Q: The target is a MerR family transcriptional regulator from Nitrospirota: MPKSESIQRWVIYKQDDSGEEVCCLTLEGLARFSRLPLSSVRRMQEEGLISPMAGADRLFPQEMIRRIVKIERLRTQLQIDLGGVEVILRLLDRMELLERELAALRRERPFP

The starting binder is an antibody Fv: VH: EVQLQQSGPELVKPGASVKMSCKASGYTFTGHRMHWVKQKPGQGLEWIGYIYPKNGDTKYNEKFKGKATLTSDKSSSTAYMELSSLTSEDSAVYYCARDPLFRYWGQGTLVTVSA VL: DIVMTQSPATLSVTPGDRVSLSCRASQSIEDDLHWYRQKSHESPRLLIKYATTLQSGIPSRFSGSGSGSDFTLSINSVEPEDVGVYYCQNGYDLPLTFGSGTKLEIK

In silico complex, binder last:
């Protein structure tokens, strides 16, 4: 098959609300560019670790490649399943939020 | 373990509205879209639409635009569907189901529209 | 809209029979085809995802095949608990659509 046809299957350009062209990826594109099997990326979506773009049901932002690589790194380095990775990422997100809230409160009311 | 607990059966009159709920537990509610599916007695399944609780994004089957309104409440992990201007054609069981695959379904909410 | 056509509408079999249920999409949906079984008075249950992948917890007597527009669900030895209505579902494009179902009966 022609290389251009394969790229079209993986990458789709769409216009955002401002008219700028943005690069979006299919699940096949995510698998291709993260160098993982499609089945692995499908499982990440099934476990809620990745989600399609707002307003799109089959397309993902290009930044999702880095998230997928991070998910795979956590999975392999910690030797845990994707359920475990989900818990870790959710806890890390919560910790970051709490750290921002604490910093904001300390600026308003410094410790005595 | 993932659970989707739907609100109880509704007996309503034509022209009225009904709002049903689907309470999710056992997973991160904002991580998955919630779909709604209609099944008339003795008939097949029709996709109504979905809501993505993370940002409130919705998509509707054109057949149900104007009939169904999907909302969610992140703080209670609950998705809602409101059906308006009810007719006998709206008598059905309505399911919620979690994407991307419908691996998890609610138990269904029976709506009966009786003149 | 992608139309999903299932056949036969009803299939009556004896326990132990090998059966095949057909599902045809009105256009190619690649492997984005999923199979469900619905028993009387229950919610649908996912059996096969992505045309061929058996969902966790589903007996190995179930299998799926096909890609593009022609798909088959097979049960290699039907058991009495397999009674119900089987639906195929397009996951490729919105609106998501279901076949009309194949009712499996034991006799």
């Amino acid at each position: 098959m022609p290389k251009s046809e394969s790229i079209q299957r993986w990458v789709i350009y769409k216009q955002d609300d401002s008219g700028e062209e943005v690069c979006c990826l299919t699940l096949e594109g995510l698998a291709r560019f993260s160098r993982l099997p499609l089945s692995s990326v499908r499982r990440m979506q099934e476990e809620g670790l990745i989600s399609p773009m707002a307003g799109a049901d089959r397309l993902f932002p290009q930044e999702m490649i880095r998230r997928i690589v991070k998910i795979e790194r956590l999975r392999t380095q910690l030797q845990i399943d994707l359920g475990g990775v989900e818990v870790i990422l959710r806890l890390l997100d919560r910790m970051e939020l709490l750290e921002r809230e604490l910093a904001a409160l300390r600026r308003e009311r410094p410790f005595p | 373990e993932v659970q989707l607990q739907q609100s109880g059966p509704e007996l309503v009159k034509p022209g009225a509205s009904v709002k049903m709920s689907c309470k999710a537990s056992g997973y991160t509610f904002t991580g998955h879209r919630m779909h709604w599916v209609k099944q008339k007695p003795g008939q097949g399944l029709e996709w109504i639409g979905y809501i993505y609780p993370k940002n409130g994004d919705t998509k509707y089957n054109e057949k149900f635009k104007g009939k169904a309104t999907l909302t969610s409440d992140k703080s209670s992990s609950t998705a809602y569907m409101e059906l308006s201007s009810l007719t006998s054609e709206d008598s059905a069981v309505y399911y919620c189901a979690r994407d991307p695959l419908f691996r998890y379904w609610g138990q269904g909410t029976l709506v009966t529209v009786s003149a | 809209d992608i139309v999903m056509t299932q056949s036969p509408a009803t299939l009556s079999v004896t326990p132990g029979d090998r059966v095949s249920l057909s599902c045809r999409a009105s256009q190619s949906i690649e492997d984005d085809l999923h199979w469900y079984r619905q028993k009387s008075h229950e919610s649908p249950r996912l059996l096969i995802k992505y045309a061929t992948t058996l969902q966790s917890g589903i007996p190995s007597r179930f299998s799926g095949s096909g890609s593009g527009s022609d798909f088959t669900l097979s049960i290699n030895s039907v058991e009495p608990e397999d009674v119900g209505v089987y639906y195929c579902q397009n996951g490729y494009d919105l609106p998501l659509t279901f076949g009309s179902g194949t009712k499996l009966e034991i006799k």

How does it sit on the target?

A: All structures and outcomes here are computed predictions, not measurements. Numbering is sequential along each chain.

VH His32, Arg33 and Tyr52 lie along the target's Glu47 and the loop that follows, while CDR-H3 rests on target Gln45 and Glu46. VL Asp31, Asp32 and Lys49 form salt bridges with target Arg42, Arg58 and Glu46, respectively. VL Glu30 and Asp93 sit near like charges, target Glu28 and Asp57.

Q: VL K49Y replaces the framework lysine paired with target Glu46. Which word fits the predicted binding, stronger or weaker?

A: Weaker, so the parent sequence stays. The variant cannot be placed reliably on the target. A neutral tyrosine cannot keep the salt bridge, which probably accounts for the loss.

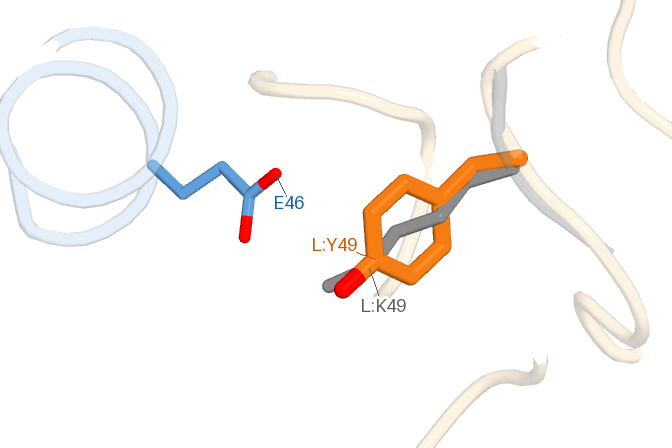
VL K49Y is overlaid on the parent pose near target Glu46, with the old side chain gray, the new one orange and target residues blue. The close-ups each come from a single predicted structure, whose polar contacts are dashed; the text follows the consensus of the predictions, so the two can differ.

Q: In VH G31D/H32Y, Gly31 grazes target Gly48 and Ser51, and His32 rests against target Glu47 and Gly48. Does this variant gain or lose predicted affinity?

A: It loses predicted affinity and is dropped. Its pose is uncertain. An added acid near target Glu47 and Glu86 could be repelled, or the larger ring could fit poorly.

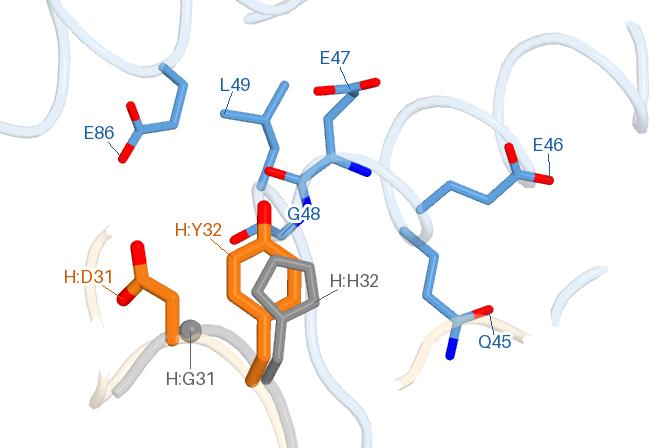
VH G31D/H32Y is overlaid on the parent pose beside target Gln45 through Leu49 and Glu86.

Q: VL L94Y changes a CDR-L3 leucine lying against target Asp57. Is it predicted to bind more strongly?

A: No, it is predicted to bind more weakly, and Leu94 stays. No dependable pose emerges, so it is only a guess that the ring is too bulky beside this target loop.

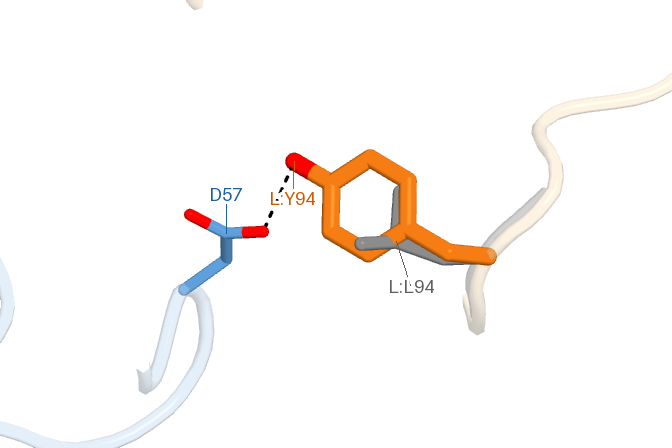
VL L94Y is shown with target Asp57.

Q: VH G31S comes with VL L96Y. The glycine skims target Gly48 and Ser51, and the leucine has no lasting contact. Should this variant count as a downgrade?

A: No, it is a predicted upgrade and becomes the parent sequence. VH Ser31 lightly brushes target Gly48, Ser51 and Glu86, while VL Tyr96 hydrogen-bonds to target Asp57. A hydroxyl suits that carboxylate, but either mutation could be responsible.

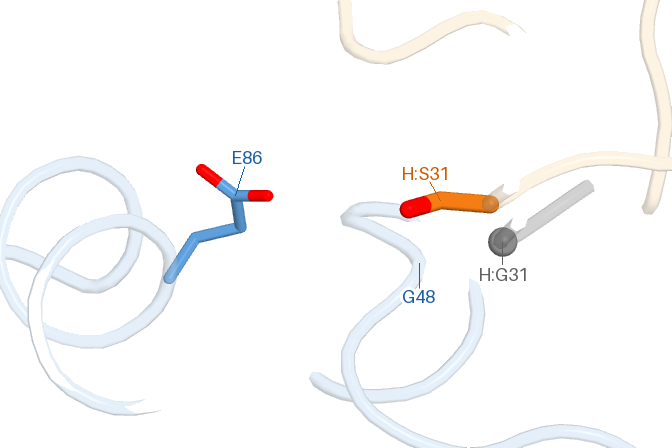
VH G31S is shown with target Gly48 and Glu86.

Q: VL D31Y/Y50E alters two partners of target Arg42: Asp31 pairs with its charge, and Tyr50 lies against it. Is modelled binding stronger or weaker?

A: Far weaker in the prediction, so neither mutation is kept. There is no trustworthy pose. The arginine seems to need the acid and the ring where they were, since exchanging their places does not compensate.

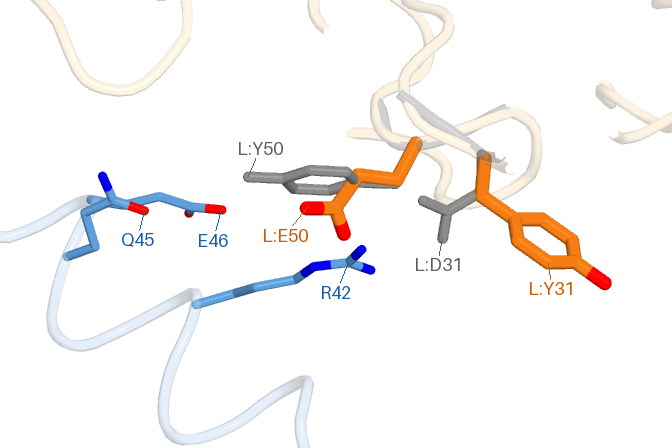
VL D31Y/Y50E is overlaid on the parent pose near target Arg42, Gln45 and Glu46.

Q: VL Y96Q replaces the tyrosine bonded to target Asp57. Is affinity expected to rise or fall?

A: Neither; predicted affinity is conserved, and the parent sequence keeps Tyr96. Glutamine makes no persistent contact, which suggests that the hydrogen bond is dispensable.

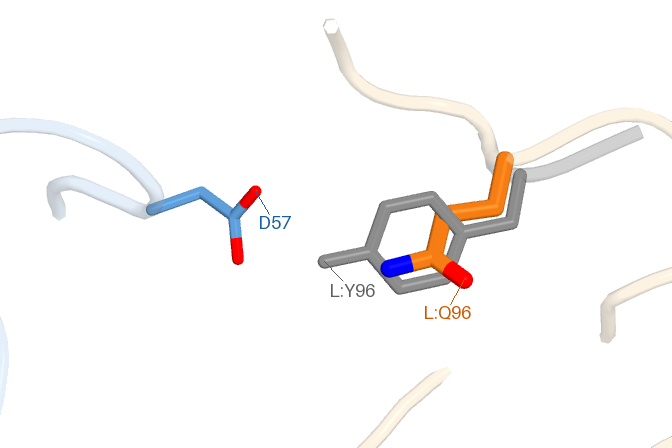
VL Y96Q is shown with target Asp57.

Q: VH H32Y/D99H changes the histidine on target Glu47 and Gly48, plus a CDR-H3 aspartate with no stable contact. Is stronger binding predicted?

A: No, weaker binding is predicted, and the variant is set aside. VH Tyr32 keeps the packing and hydrogen-bonds to both residues' backbones, while VH His99 finds no partner. VH Arg33 and Asp57 add contacts with the target loop, but VH Arg98 loses its bond to the target Glu46 backbone. These contacts do not readily explain the decline. Both variants containing H32Y fare worse, though neither isolates it.

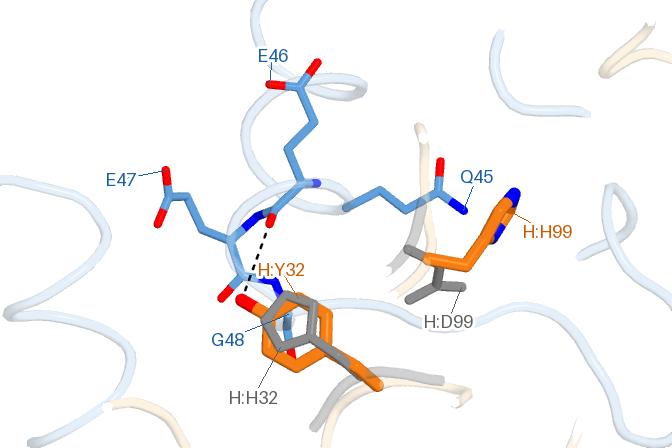
VH H32Y/D99H is shown with target Gln45 through Gly48.

Q: In VL K49R/Y92E, Lys49 lies against target Glu46 in a salt bridge, and Tyr92 holds target Arg58 through packing and a backbone hydrogen bond. Is this a downgrade?

A: Yes, a predicted downgrade, so the parent sequence stands. The salt bridge and backbone bond survive, but both positions lose their packing. Complementary charge apparently cannot replace a close fit.

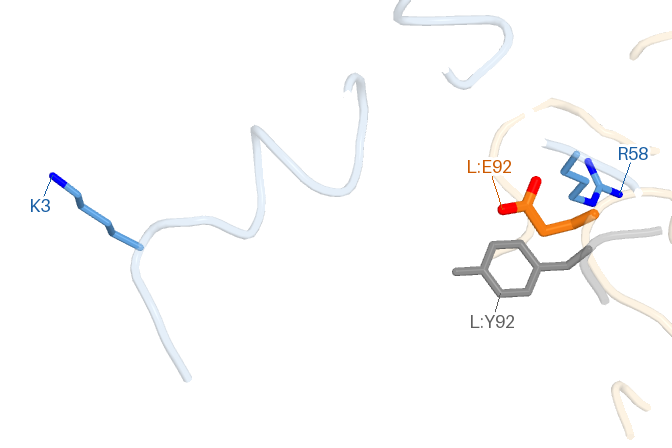
VL Y92E is shown with target Lys3 and Arg58.

Q: VL D32Y replaces the CDR-L1 aspartate that pairs with target Arg58. Stronger or weaker in the prediction?

A: Predicted binding is stronger, and Tyr32 joins the parent sequence. It lies against target Arg58 and hydrogen-bonds to target Glu28, while VL Asp93 takes over the salt bridge. Target Asp57 gains a salt bridge from VH Arg33 and packing from VL Tyr96, although VH Arg98 loses its bond to the target backbone. The likely benefit is that the arginine now has both an aromatic surface and a countercharge.

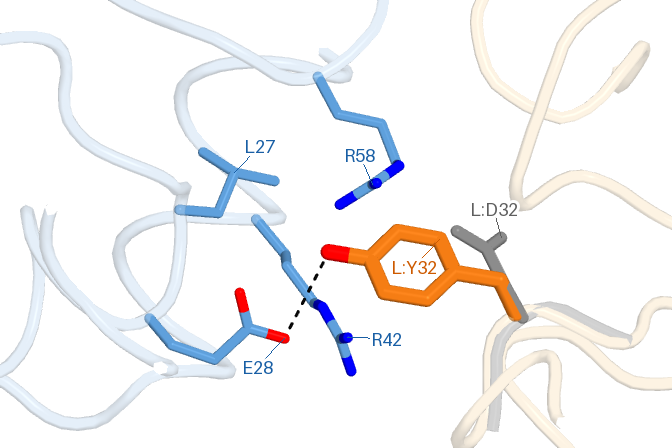
VL D32Y is shown with target Leu27, Glu28, Arg42 and Arg58.

Q: VL Y32M puts methionine where that tyrosine meets target Glu28 and Arg58. Does it gain or lose computed affinity?

A: It loses a great deal of computed affinity, so Tyr32 remains. Methionine holds no steady contact, the pose shifts, and VH Arg33 loses its salt bridge to target Asp57. A flexible hydrophobic chain seems a poor substitute for a flat ring with a polar tip.

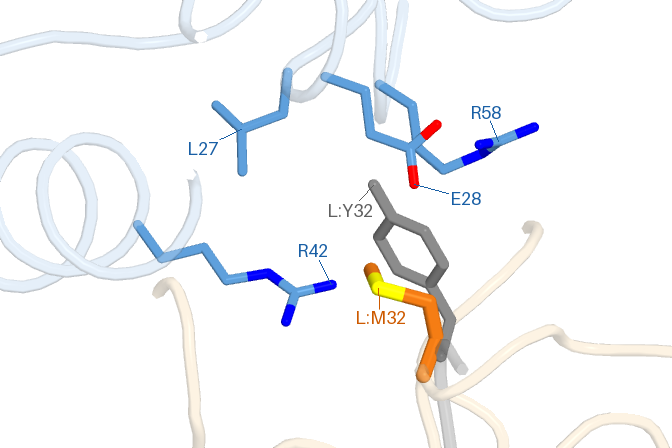
VL Y32M is shown with target Leu27, Glu28, Arg42 and Arg58.

Q: In VH R33H/L101I, Arg33 touches target Pro52, bonds to the backbones of target Met53 and Ala56, and pairs with target Asp57. Leu101 rests on target Glu46. Is this variant predicted to bind more strongly?

A: No, it is predicted to bind more weakly and is not carried forward. VH His33 retains only the proline contact, and VH Ile101 just grazes the glutamate. Histidine probably lacks the reach and hydrogen-bond donors to span the loop, though its effect is not isolated.

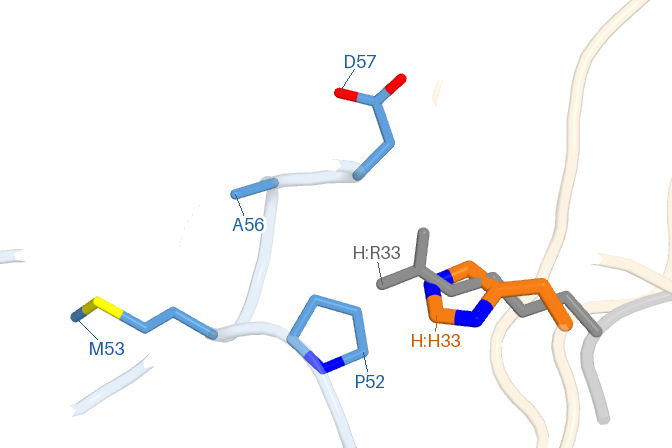
VH R33H is shown with target Pro52, Met53, Ala56 and Asp57.

Q: VL Y32S/G91V changes the tyrosine on target Glu28 and Arg58, and a glycine that scarcely reaches target Asp57. Should it be considered a downgrade?

A: Yes, a large predicted downgrade, leaving the parent sequence unchanged. Neither new residue engages the target steadily. VL Asp93 loses its salt bridge to target Arg58, and VL Lys49 its packing against target Glu46. Losing the ring is a plausible cause, as with methionine, but valine may contribute.

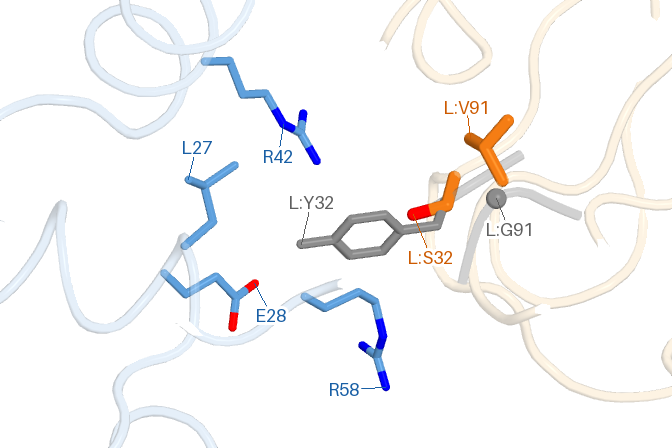
VL Y32S/G91V is shown with target Leu27, Glu28, Arg42 and Arg58.

Q: VH L101I with VL L94S replaces leucines lying against target Glu46 and Asp57, respectively. Is expected binding stronger or weaker?

A: Stronger, by prediction, and both enter the parent sequence. VH Ile101 touches the glutamate only lightly, while VL Ser94 hydrogen-bonds to target Asp57 through backbone and side chain. That aspartate trades its salt bridge with VH Arg33 for one with VH Lys59, though it also nears the like charge of VL Asp93. VL Tyr92 adds a bond to target Arg58. A small donor plausibly suits the aspartate better than leucine or tyrosine, but serine cannot take sole credit.

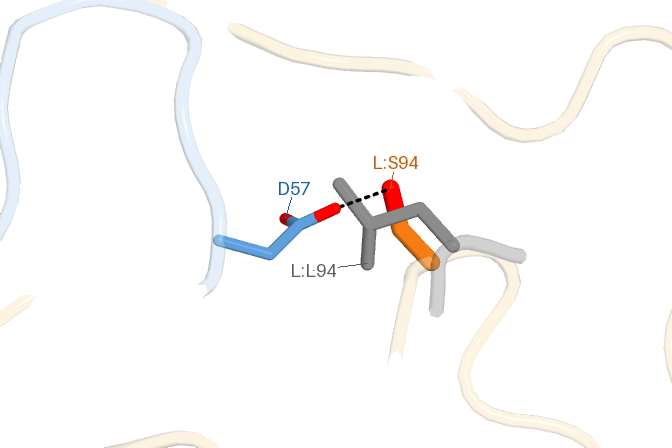
VL L94S is shown with target Asp57.

Q: VH S31M comes with VL Y96N. The serine now rests on target Gly48, and the tyrosine touches and hydrogen-bonds to target Asp57. Is predicted affinity gained or lost?

A: Neither; it is predicted to hold level, and the parent sequence stays. VH Met31 spreads across target Gly48, Leu49 and Glu86, while VL Asn96 loses contact. The effects may cancel, or both may be small.

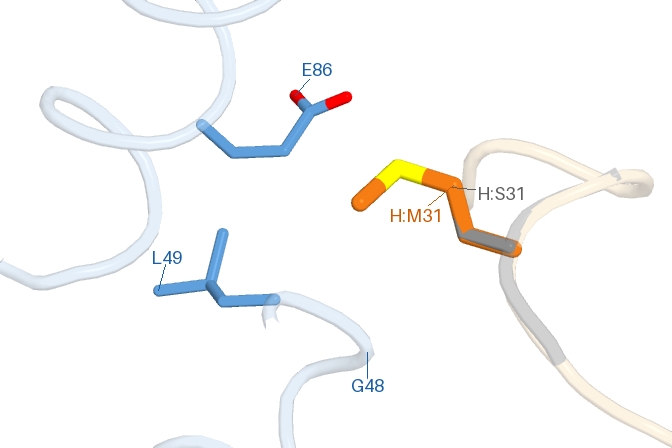
VH S31M is shown with target Gly48, Leu49 and Glu86.

Q: In VH N55D/D99G, Asn55 in CDR-H2 has no regular contact, and Asp99 now brushes target Glu46. Is tighter binding predicted?

A: Yes, it is predicted to bind more strongly and becomes the parent sequence. VH Asp55 just reaches target Ala54, and VH Gly99 has no steady partner, so contacts explain little. Removing an acid near target Glu46 without adding histidine's bulk might help, but the two mutations are not separated.

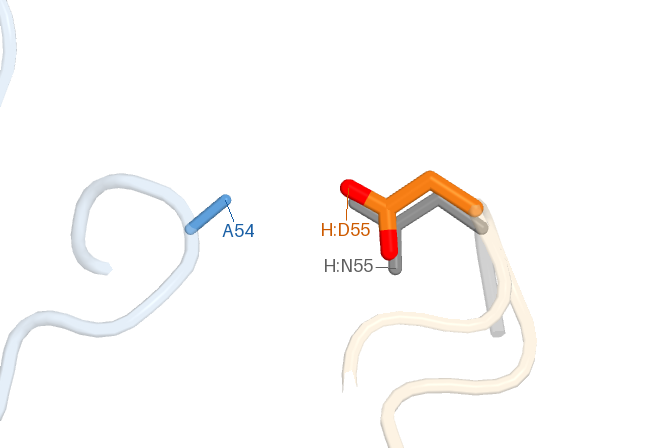
VH N55D is shown with target Ala54.

Q: In VH S31W/D57E, Ser31 sits on target Gly48, while the binder's Asp57 touches target Ala54 and bonds to the target Gly55 backbone. Is this a downgrade?

A: No, essentially a lateral move in the prediction, and it is not adopted. VH Trp31 covers target Gly48, Leu49, Glu86, Leu89 and Arg90, and VH Glu57 preserves the aspartate's contacts. VH Thr28, His32 and Arg98 add hydrogen bonds. The broader contact brings no evident benefit.

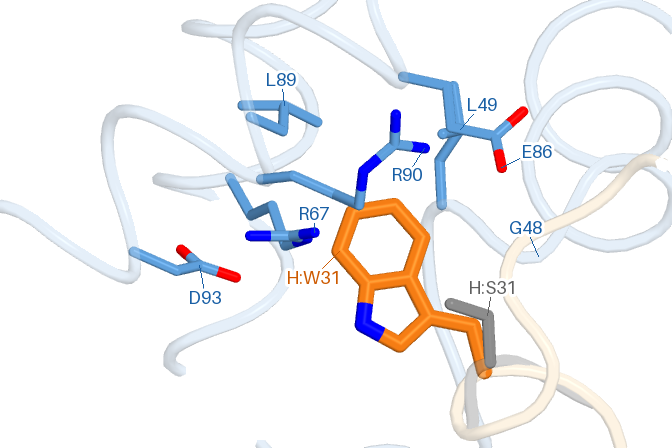
VH S31W is shown with target residues including Gly48, Leu49, Glu86, Leu89 and Arg90.

Q: Which design comes out best overall?

A: The one carrying VH G31S/N55D/D99G/L101I and VL D32Y/L94S/L96Y: VH: EVQLQQSGPELVKPGASVKMSCKASGYTFTSHRMHWVKQKPGQGLEWIGYIYPKDGDTKYNEKFKGKATLTSDKSSSTAYMELSSLTSEDSAVYYCARGPIFRYWGQGTLVTVSA VL: DIVMTQSPATLSVTPGDRVSLSCRASQSIEDYLHWYRQKSHESPRLLIKYATTLQSGIPSRFSGSGSGSDFTLSINSVEPEDVGVYYCQNGYDSPYTFGSGTKLEIK

It is predicted to bind far better than the start, with a confidently modelled interface.

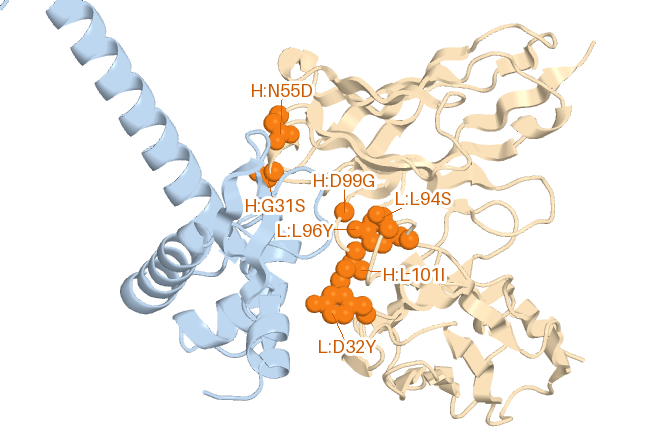
The final complex is shown with the target pale blue, the binder pale orange and side chains that differ from the start as orange spheres.

Q: What does this target want from a binder?

A: The predictions favor giving each of the target's Arg42 and Arg58 both an aromatic surface and an acid. VL Tyr50 and Asp31 serve the first, and VL Tyr32, Tyr92 and Asp93 the second. VL Tyr32 has the clearest support, probably for its ring, since its bond to target Glu28 is absent from the final model.

They also favor VL Lys49 against target Glu46 and, on evidence from paired mutations, a long donor such as VH Arg33 along the target loop's backbone and a small polar residue such as VL Ser94 at target Asp57. Glycine at VH 99 and aspartate at VH 55 are favored together, while VH 31 and VL 96 appear tolerant of several side chains.

The predictions argue against removing the rings beside the target's arginines, placing tyrosine at VL 49 or 94 and, less certainly, placing it at VH 32.